# A nanobody against a DUF3168 domain-containing protein

This site asks a binder to handle several kinds of chemistry in a small space. Loops on the target present a tryptophan, histidines, an aspartate and backbone groups, while the neighbouring helical surface mixes aliphatic side chains with a glutamine. A binder has to cover the nonpolar parts without leaving polar groups stripped of water and unpaired.

The target is a DUF3168 domain-containing protein from Micrococcaceae, possibly a single domain of it: MTISTAQTRQGITDALTGIHPNVTIYTGTVPETVPSWGTHIKPYIGLWVTTSSDDPFARAVSGLADVDAVRISVQTQIVAADEVGVYQLADLVRELLTNRRIGTGVILPDTFQQENAYILTDTSVIPSRPYLPLMWTIETQ

The starting nanobody is: QVQLVESGGGLVQVGGSLRLSCVVSGSILSSYIVGWYRQAPGKRREMVADITSDGSPGYAGSVKGRFTISRDNAKKTSYLQMNNVKPEDTGVYYCRLQFLSDYWGQGTQVTVSS

Modelled complex:
Amino acid sequence: MTISTAQTRQGITDALTGIHPNVTIYTGTVPETVPSWGTHIKPYIGLWVTTSSDDPFARAVSGLADVDAVRISVQTQIVAADEVGVYQLADLVRELLTNRRIGTGVILPDTFQQENAYILTDTSVIPSRPYLPLMWTIETQ
Amino acid sequence: QVQLVESGGGLVQVGGSLRLSCVVSGSILSSYIVGWYRQAPGKRREMVADITSDGSPGYAGSVKGRFTISRDNAKKTSYLQMNNVKPEDTGVYYCRLQFLSDYWGQGTQVTVSS
């Protein structure tokens, strides 16, 4: 059975909602103004869930039932007031999401992307914000 | 258990200087924002200054240029240097740890006299 993008988005949102009361989860667009303490932003996670059919060969190798499942890609953009905060929040996100079951799917890290990920700078806001994009996949039956 | 202890408050004359300290004890994450807040009698608690774990400070407009926040991560201590104090700086000063934590100290009284 295939899990939908909507079920994936909701399942991940539910998992991340319990991470901490001071962390906001945004699905899709992040507003220009976000909650802050004094002069520094509170941490937040941006969540994007998309579909891709870019690996039909791997599906045939799996030997699963006859449904051509669309691959679901997940990005969590982890944002905090400084780089140390970004890495600490990222560790919590990895703890919550890795191997987590949502419906008939399991959340797996994109290990190659995550091992090579590094802090980027969002210069579209003032002051700029450090962030870490982490990619995930959903393996379905 | 996490505890925050402010010290260094007291009586200071207008135009004078005072240095407050906030010592953090207990097991905490290294990534926290330290904030200093104050409350005058009959007024709301207001932010004065804050500083990230990597030392990036921010200030309320009313104290910018007169107060300096700093931190020594090895000593788990934050400092608020108050220069050129004014009567409106009178109040109880609190430190606060923020990020994935939200802890307050008990406060230290600062009284500015003429």

All structures and outcomes here come from computational prediction of the interface, and none is measured. Residues are numbered sequentially along each chain, not by an antibody scheme. Each round edits the baseline, meaning the best design so far, and is compared with it.

## CDR2 and the flanking loops

Round 1 makes the edit T52V in CDR2, where the binder's threonine rests against the target's H40. The edit is predicted to weaken binding and is dropped. The variant has no reliably modelled binding mode, so its contacts cannot be read. Valine has nearly the shape of threonine, which suggests that the hydroxyl matters, although it shows no hydrogen bond to the target at this stage.

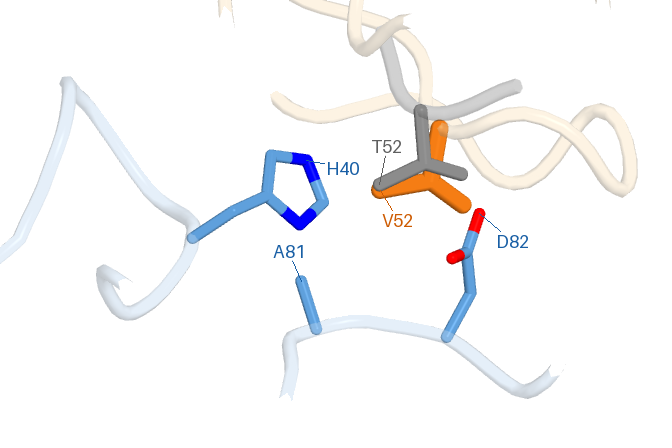
T52V near the target's H40, A81 and D82, with the old side chain in gray, the new one in orange and target residues in blue. Each close-up shows one of several predicted models, with close polar atoms joined by dashes; the description keeps to bonds found in a majority of the models.

Round 2 tries D50H. This CDR2 aspartate hydrogen bonds to the target's T39 and H40, including the backbone of T39, and also lies against T39. The change is predicted to be harmful, and the aspartate stays. No dependable complex emerges, perhaps because a bulkier imidazole cannot reproduce the way a compact carboxylate accepts hydrogen bonds from this loop.

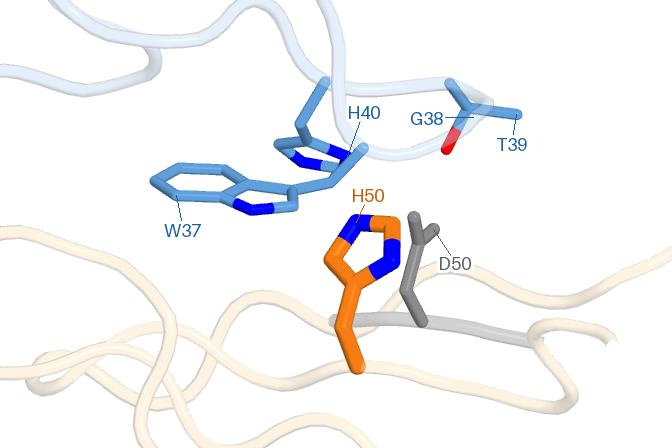
D50H beside the target's W37, G38, T39 and H40.

In round 3, L29H replaces a CDR1 leucine that only grazes the target's Q88. The edit is predicted to be harmless but no improvement, so the baseline stands. Histidine grazes the same residue, and the position seems too peripheral for this change in polarity to register.

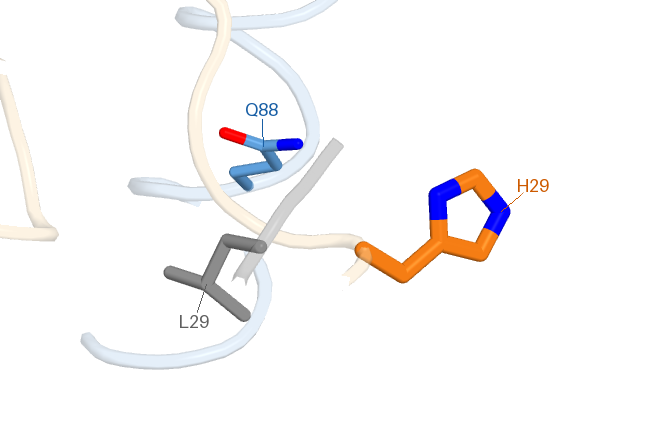
L29H with the target's Q88.

Round 4 combines S53G, P57G and S101G. The binder's S53 hydrogen bonds to the target's D82 through both side chain and backbone. Its P57 brushes the target's H40, and its S101, in CDR3, brushes the target's H20 and N22. Together the edits are predicted to weaken binding, and none is kept. The placement of the binder becomes uncertain. The glycines may loosen the loops, and a hydroxyl partner for the target's D82 is gone, but the blame cannot be divided.

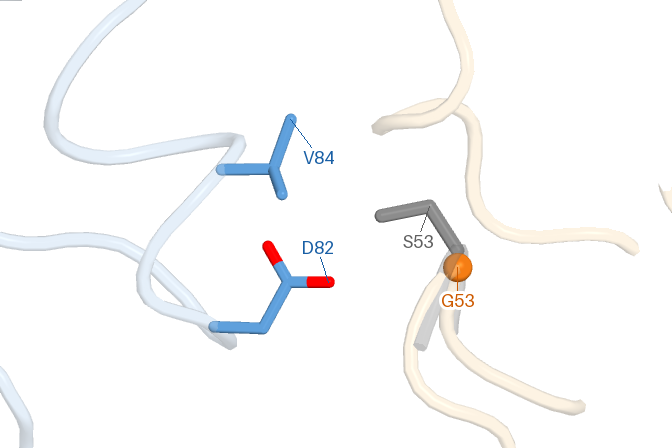
S53G with the target's D82 and V84.

Round 5 brings together D50I, F99T and S101H. Besides the hydrogen-bonding D50 and the peripheral S101, this changes F99 in CDR3, whose ring sits against the target's P43, A80 and G85 while its backbone bonds to the target's N22. The prediction is for weaker binding, and the set is discarded. With no trustworthy structure to inspect, the loss of the carboxylate is a plausible cause given round 2, though the other edits may contribute.

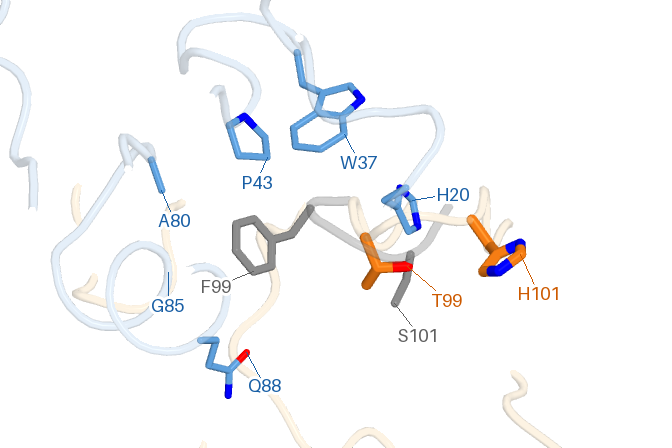
F99T and S101H laid onto the earlier design's pose, near the target's H20, W37, P43, A80, G85 and Q88.

Round 6 returns to the binder's threonine against the target's H40, with T52Y. This is predicted to be harmful, and the baseline is unchanged. The variant cannot be placed with confidence. Tyrosine carries a hydroxyl, but at the far end of a large ring, so the position may need small size as well as polarity.

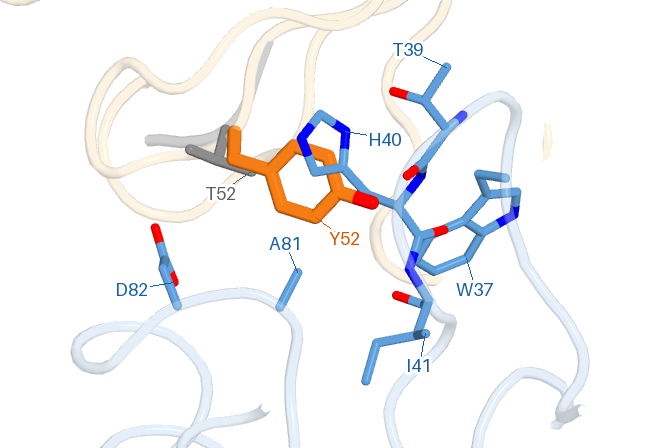
T52Y laid onto the earlier design's pose, among the target's W37, T39, H40, I41, A81 and D82.

Round 7 tests D50T, exchanging the carboxylate that engages the target's T39 and H40 for a small alcohol. Binding is predicted to weaken, so the edit is set aside. The complex is again poorly defined. Being small and polar is apparently not enough, and the charge or geometry of aspartate probably matters.

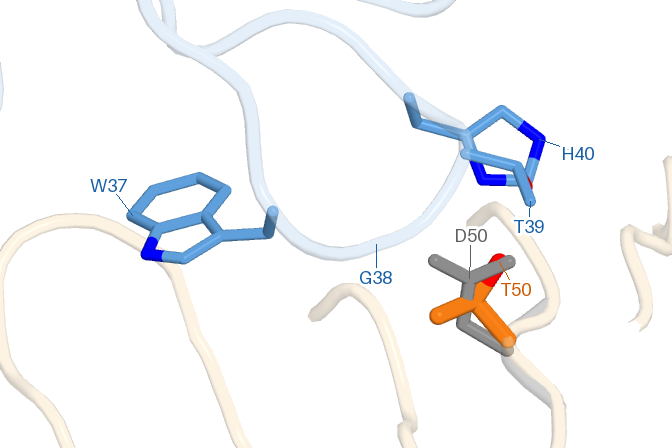
D50T laid onto the earlier design's pose, beside the target's loop from W37 to H40.

In round 8, G58L adds a side chain to a CDR2 glycine that makes only glancing contact with the target's T39 and H40. The edit is predicted to be harmful and is not retained. No convincing arrangement of the chains results. Leucine may crowd the target loop or disturb a backbone shape that glycine allows, and the sparse original contacts do not settle which.

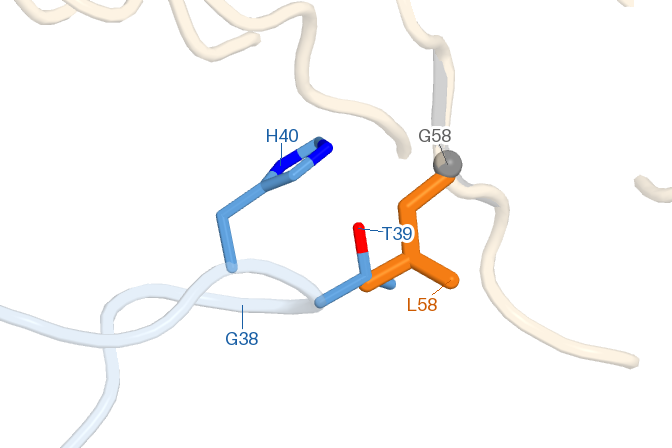
G58L laid onto the earlier design's pose, near the target's G38, T39 and H40.

## The surface around the target's W37 and D82

Round 9 shortens a CDR1 side chain that leans on the target's W37, with I33V. Predicted binding is essentially unchanged, and isoleucine stays. Valine has no steady contact with the target, and the hydrogen bond from the binder's S30 to the target's Q88 also disappears. Neither interaction appears to carry much weight in this baseline.

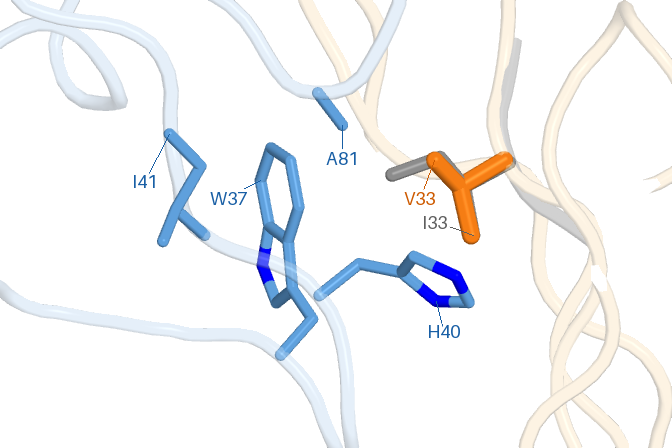
I33V with the target's W37, H40, I41 and A81.

Round 10 makes D50V, putting a branched hydrocarbon in place of the hydrogen-bond partner of the target's T39 and H40. It is predicted to weaken binding and is rejected. As with the other replacements here, no reliable complex is found. Valine offers these polar groups no partner, which fits the inference that they need the carboxylate.

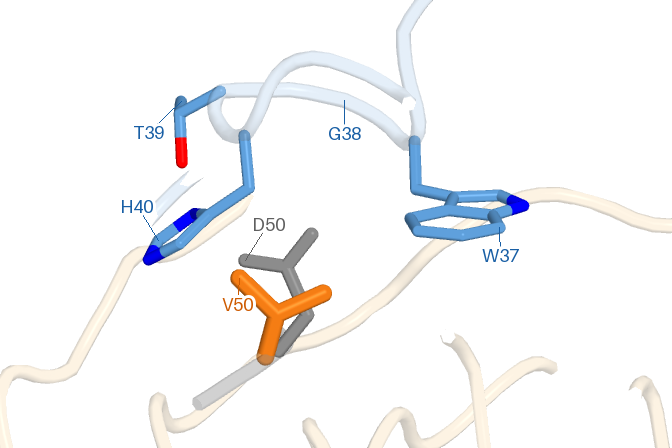
D50V next to the target's W37, G38, T39 and H40.

In round 11, F99R replaces the ring that lies on the target's P43, A80 and G85. The edit is predicted to be harmless, with no gain, and is not adopted. Arginine lies against the target's Q88 instead, and the backbone bond to the target's N22 now comes from the binder's L100. The binder also loses the bond from S30 to the target's Q88 and the contact of I33 with the target's W37. CDR3 seems able to trade one set of contacts for another, so phenylalanine is not essential.

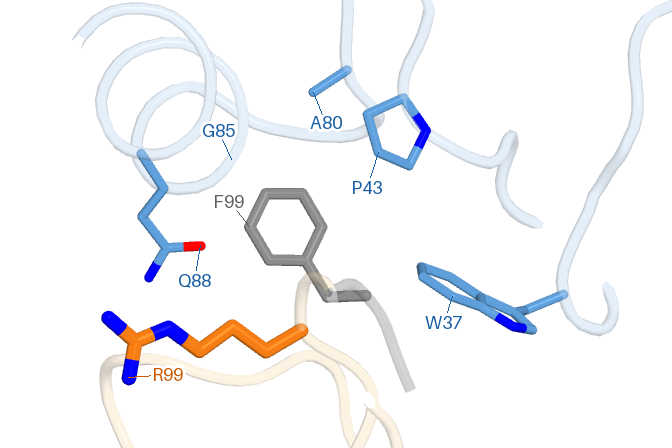
F99R with the target's W37, P43, A80, G85 and Q88.

Round 12 tries D54V in CDR2. The aspartate sits against the target's D82 and bonds to it through the backbone, which brings negative charges close together. The edit is predicted to strengthen binding greatly, and the variant becomes the baseline. Valine keeps both the backbone bond and the close contact. The likely reason for the gain is relief of charge repulsion: the useful hydrogen bond belongs to the main chain and survives the loss of the carboxylate.

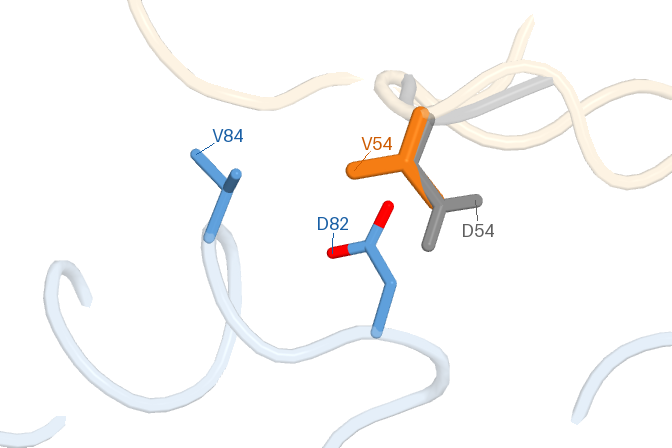
D54V with the target's D82 and V84.

Round 13 combines S31L, S53A and F99Y. In the current baseline, the binder's S31 touches the target's V84 and Q88 and has a backbone bond to Q88. The binder's S53 bonds to the target's D82 through side chain and backbone. Its F99 contacts the target's P43, G85 and Q88, with a backbone bond to N22. The combination is predicted to be helpful, and all three edits are carried forward.

The binder's L31 keeps the contact and backbone bond with the target's Q88. Its A53 retains the backbone bond to the target's D82 and settles against the target's V84. Its Y99 still bonds to the target's N22, lies against W37, A80, A81, D82 and G85, and adds hydrogen bonds to the backbone of A81 and D82 and to the D82 side chain. The binder's L100 also gains contact with the target's Q88. The tyrosine hydroxyl is an attractive explanation, since it pairs polar groups at the edge of a nonpolar patch, but no variant isolates its contribution.

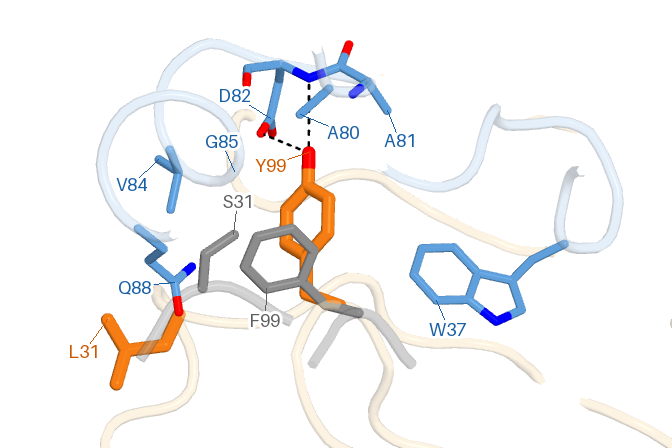
F99Y and S31L with the target's W37, A80, A81, D82, V84, G85 and Q88.

Round 14 makes Q98M, at a CDR3 glutamine that rests on the target's W37. Stronger binding is predicted, and methionine joins the baseline. It contacts the same tryptophan, so the difference probably lies in the quality of the contact. A flexible thioether of similar length suits an indole ring and costs less to remove from water than an amide.

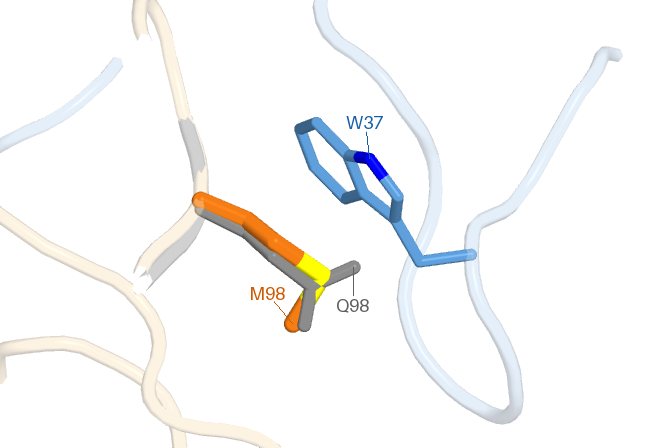
Q98M against the target's W37.

## CDR2 and the rim of the interface

Round 15 tests T52L, with the binder's threonine now touching both H40 and D82 on the target. The edit is predicted to be harmful, and threonine is retained. Leucine contacts both residues and reaches the target's A81, but the backbone bond from the binder's S56 to the target's H40 is lost. The larger side chain may push the loops out of register, so touching more of the target does not help.

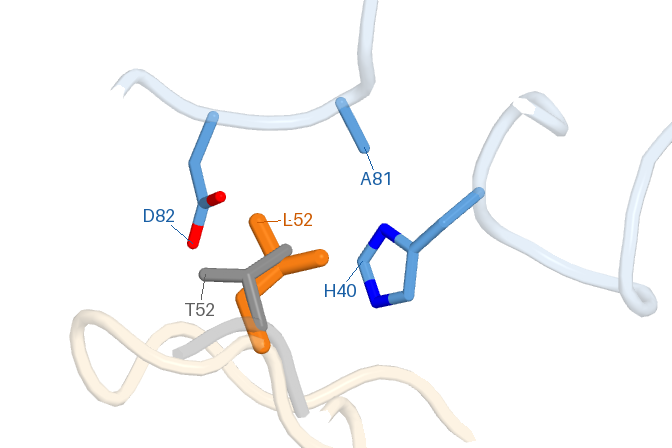
T52L with the target's H40, A81 and D82.

In round 16, T52Q puts a longer polar side chain at the same spot between the target's H40 and D82. It is predicted to weaken binding severely and is dropped. No credible complex remains. Taken with valine, tyrosine and leucine, this suggests that the position wants both the compactness of threonine and its closely held hydroxyl.

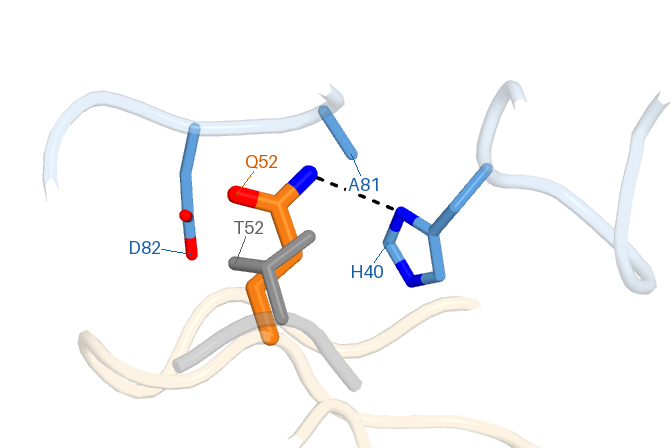
T52Q near the target's H40, A81 and D82.

Round 17 combines I51R, V54P and Y99H. The binder's I51 only skims the target's H40, and its V54 has the contact and backbone bond with the target's D82. Its Y99 lies among the target's W37, P43, A80 and G85 and hydrogen bonds to N22, A81 and D82. The set is predicted to be very harmful, and the baseline holds. The binding mode becomes unreliable. Proline has no backbone NH to donate, histidine cannot match the reach of tyrosine, and arginine may disturb the base of CDR2. Any of these could be responsible.

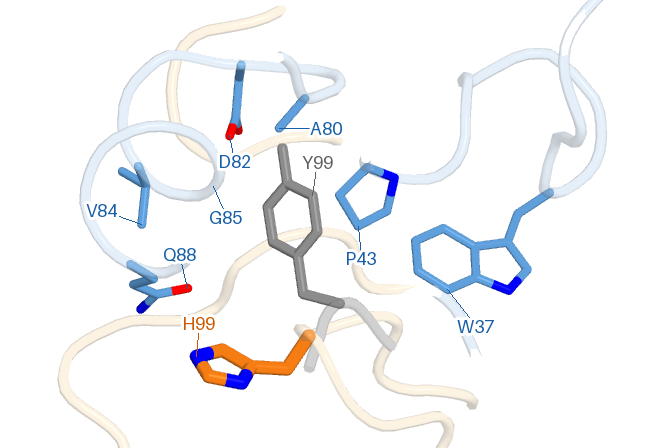
Y99H among the target's W37, P43, A80, D82, V84, G85 and Q88.

Round 18 makes I28D, at a CDR1 isoleucine with no steady target contact. The edit is predicted to strengthen binding and is kept. Aspartate makes no steady contact either, but elsewhere the binder's T52 gains a hydrogen bond to the target's D82. The effect is presumably indirect, and the contacts do not explain how it arises.

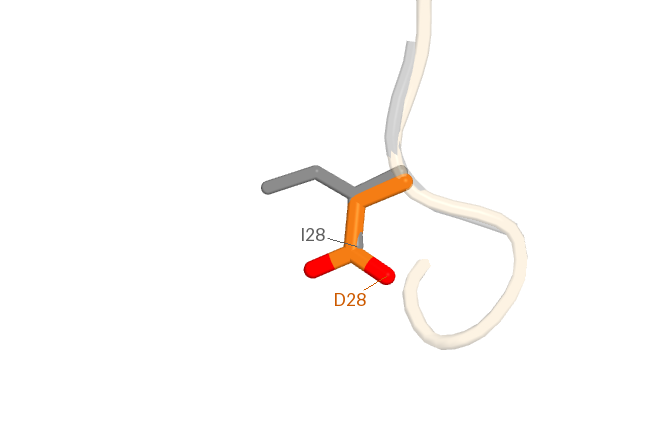
I28D, with no target residue close enough to be drawn.

## The assembled interface

The best design overall carries I28D, S31L, S53A, D54V, Q98M and F99Y. Its interface is modelled with confidence, and it is predicted to bind far more strongly than the starting nanobody.

Its sequence is: QVQLVESGGGLVQVGGSLRLSCVVSGSDLSLYIVGWYRQAPGKRREMVADITAVGSPGYAGSVKGRFTISRDNAKKTSYLQMNNVKPEDTGVYYCRLMYLSDYWGQGTQVTVSS

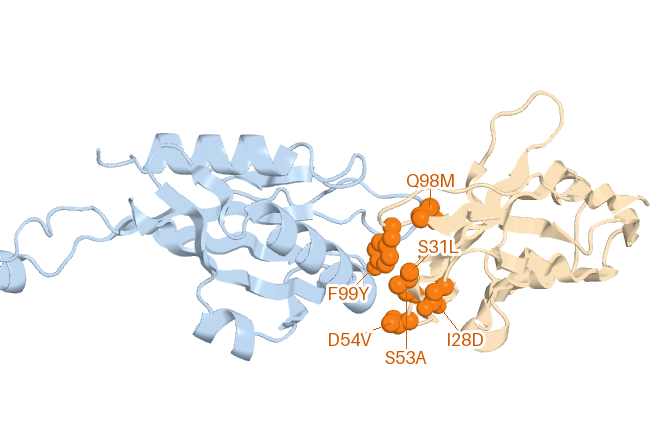
The whole final complex, with the target in pale blue, the binder in pale orange and the side chains that differ from the start as orange spheres.

## What this target wants

The predictions favor a precise polar fit from CDR2. Binder position 50 is best left as aspartate, paired with the target's T39 and H40. Position 52 is best left as threonine, between the target's H40 and D82, with the backbone of the binder's S56 bonded to H40. Small uncharged residues at binder positions 53 and 54, here alanine and valine, let the main chain engage the target's D82 without a competing charge.

In CDR3, the predictions favor methionine at 98 against the target's W37. Tyrosine at 99 fits the nonpolar patch while bonding to the target's A81 and D82, and the binder's L100 covers the target's H20, Q88 and L92. In CDR1, leucine at 31 sits on the target's Q88, though its benefit, like that of A53 and Y99, is seen only in combination. Binder positions 29 and 33 tolerate the edits tried, and aspartate at 28 is favored without a direct contact.

The main things to avoid are an acidic side chain at binder position 54, replacement of the binder's D50 or T52, and leucine at position 58. Multiple glycines in the binder's loops and proline at 54 also call for caution, although the predictions against them come only from combined edits.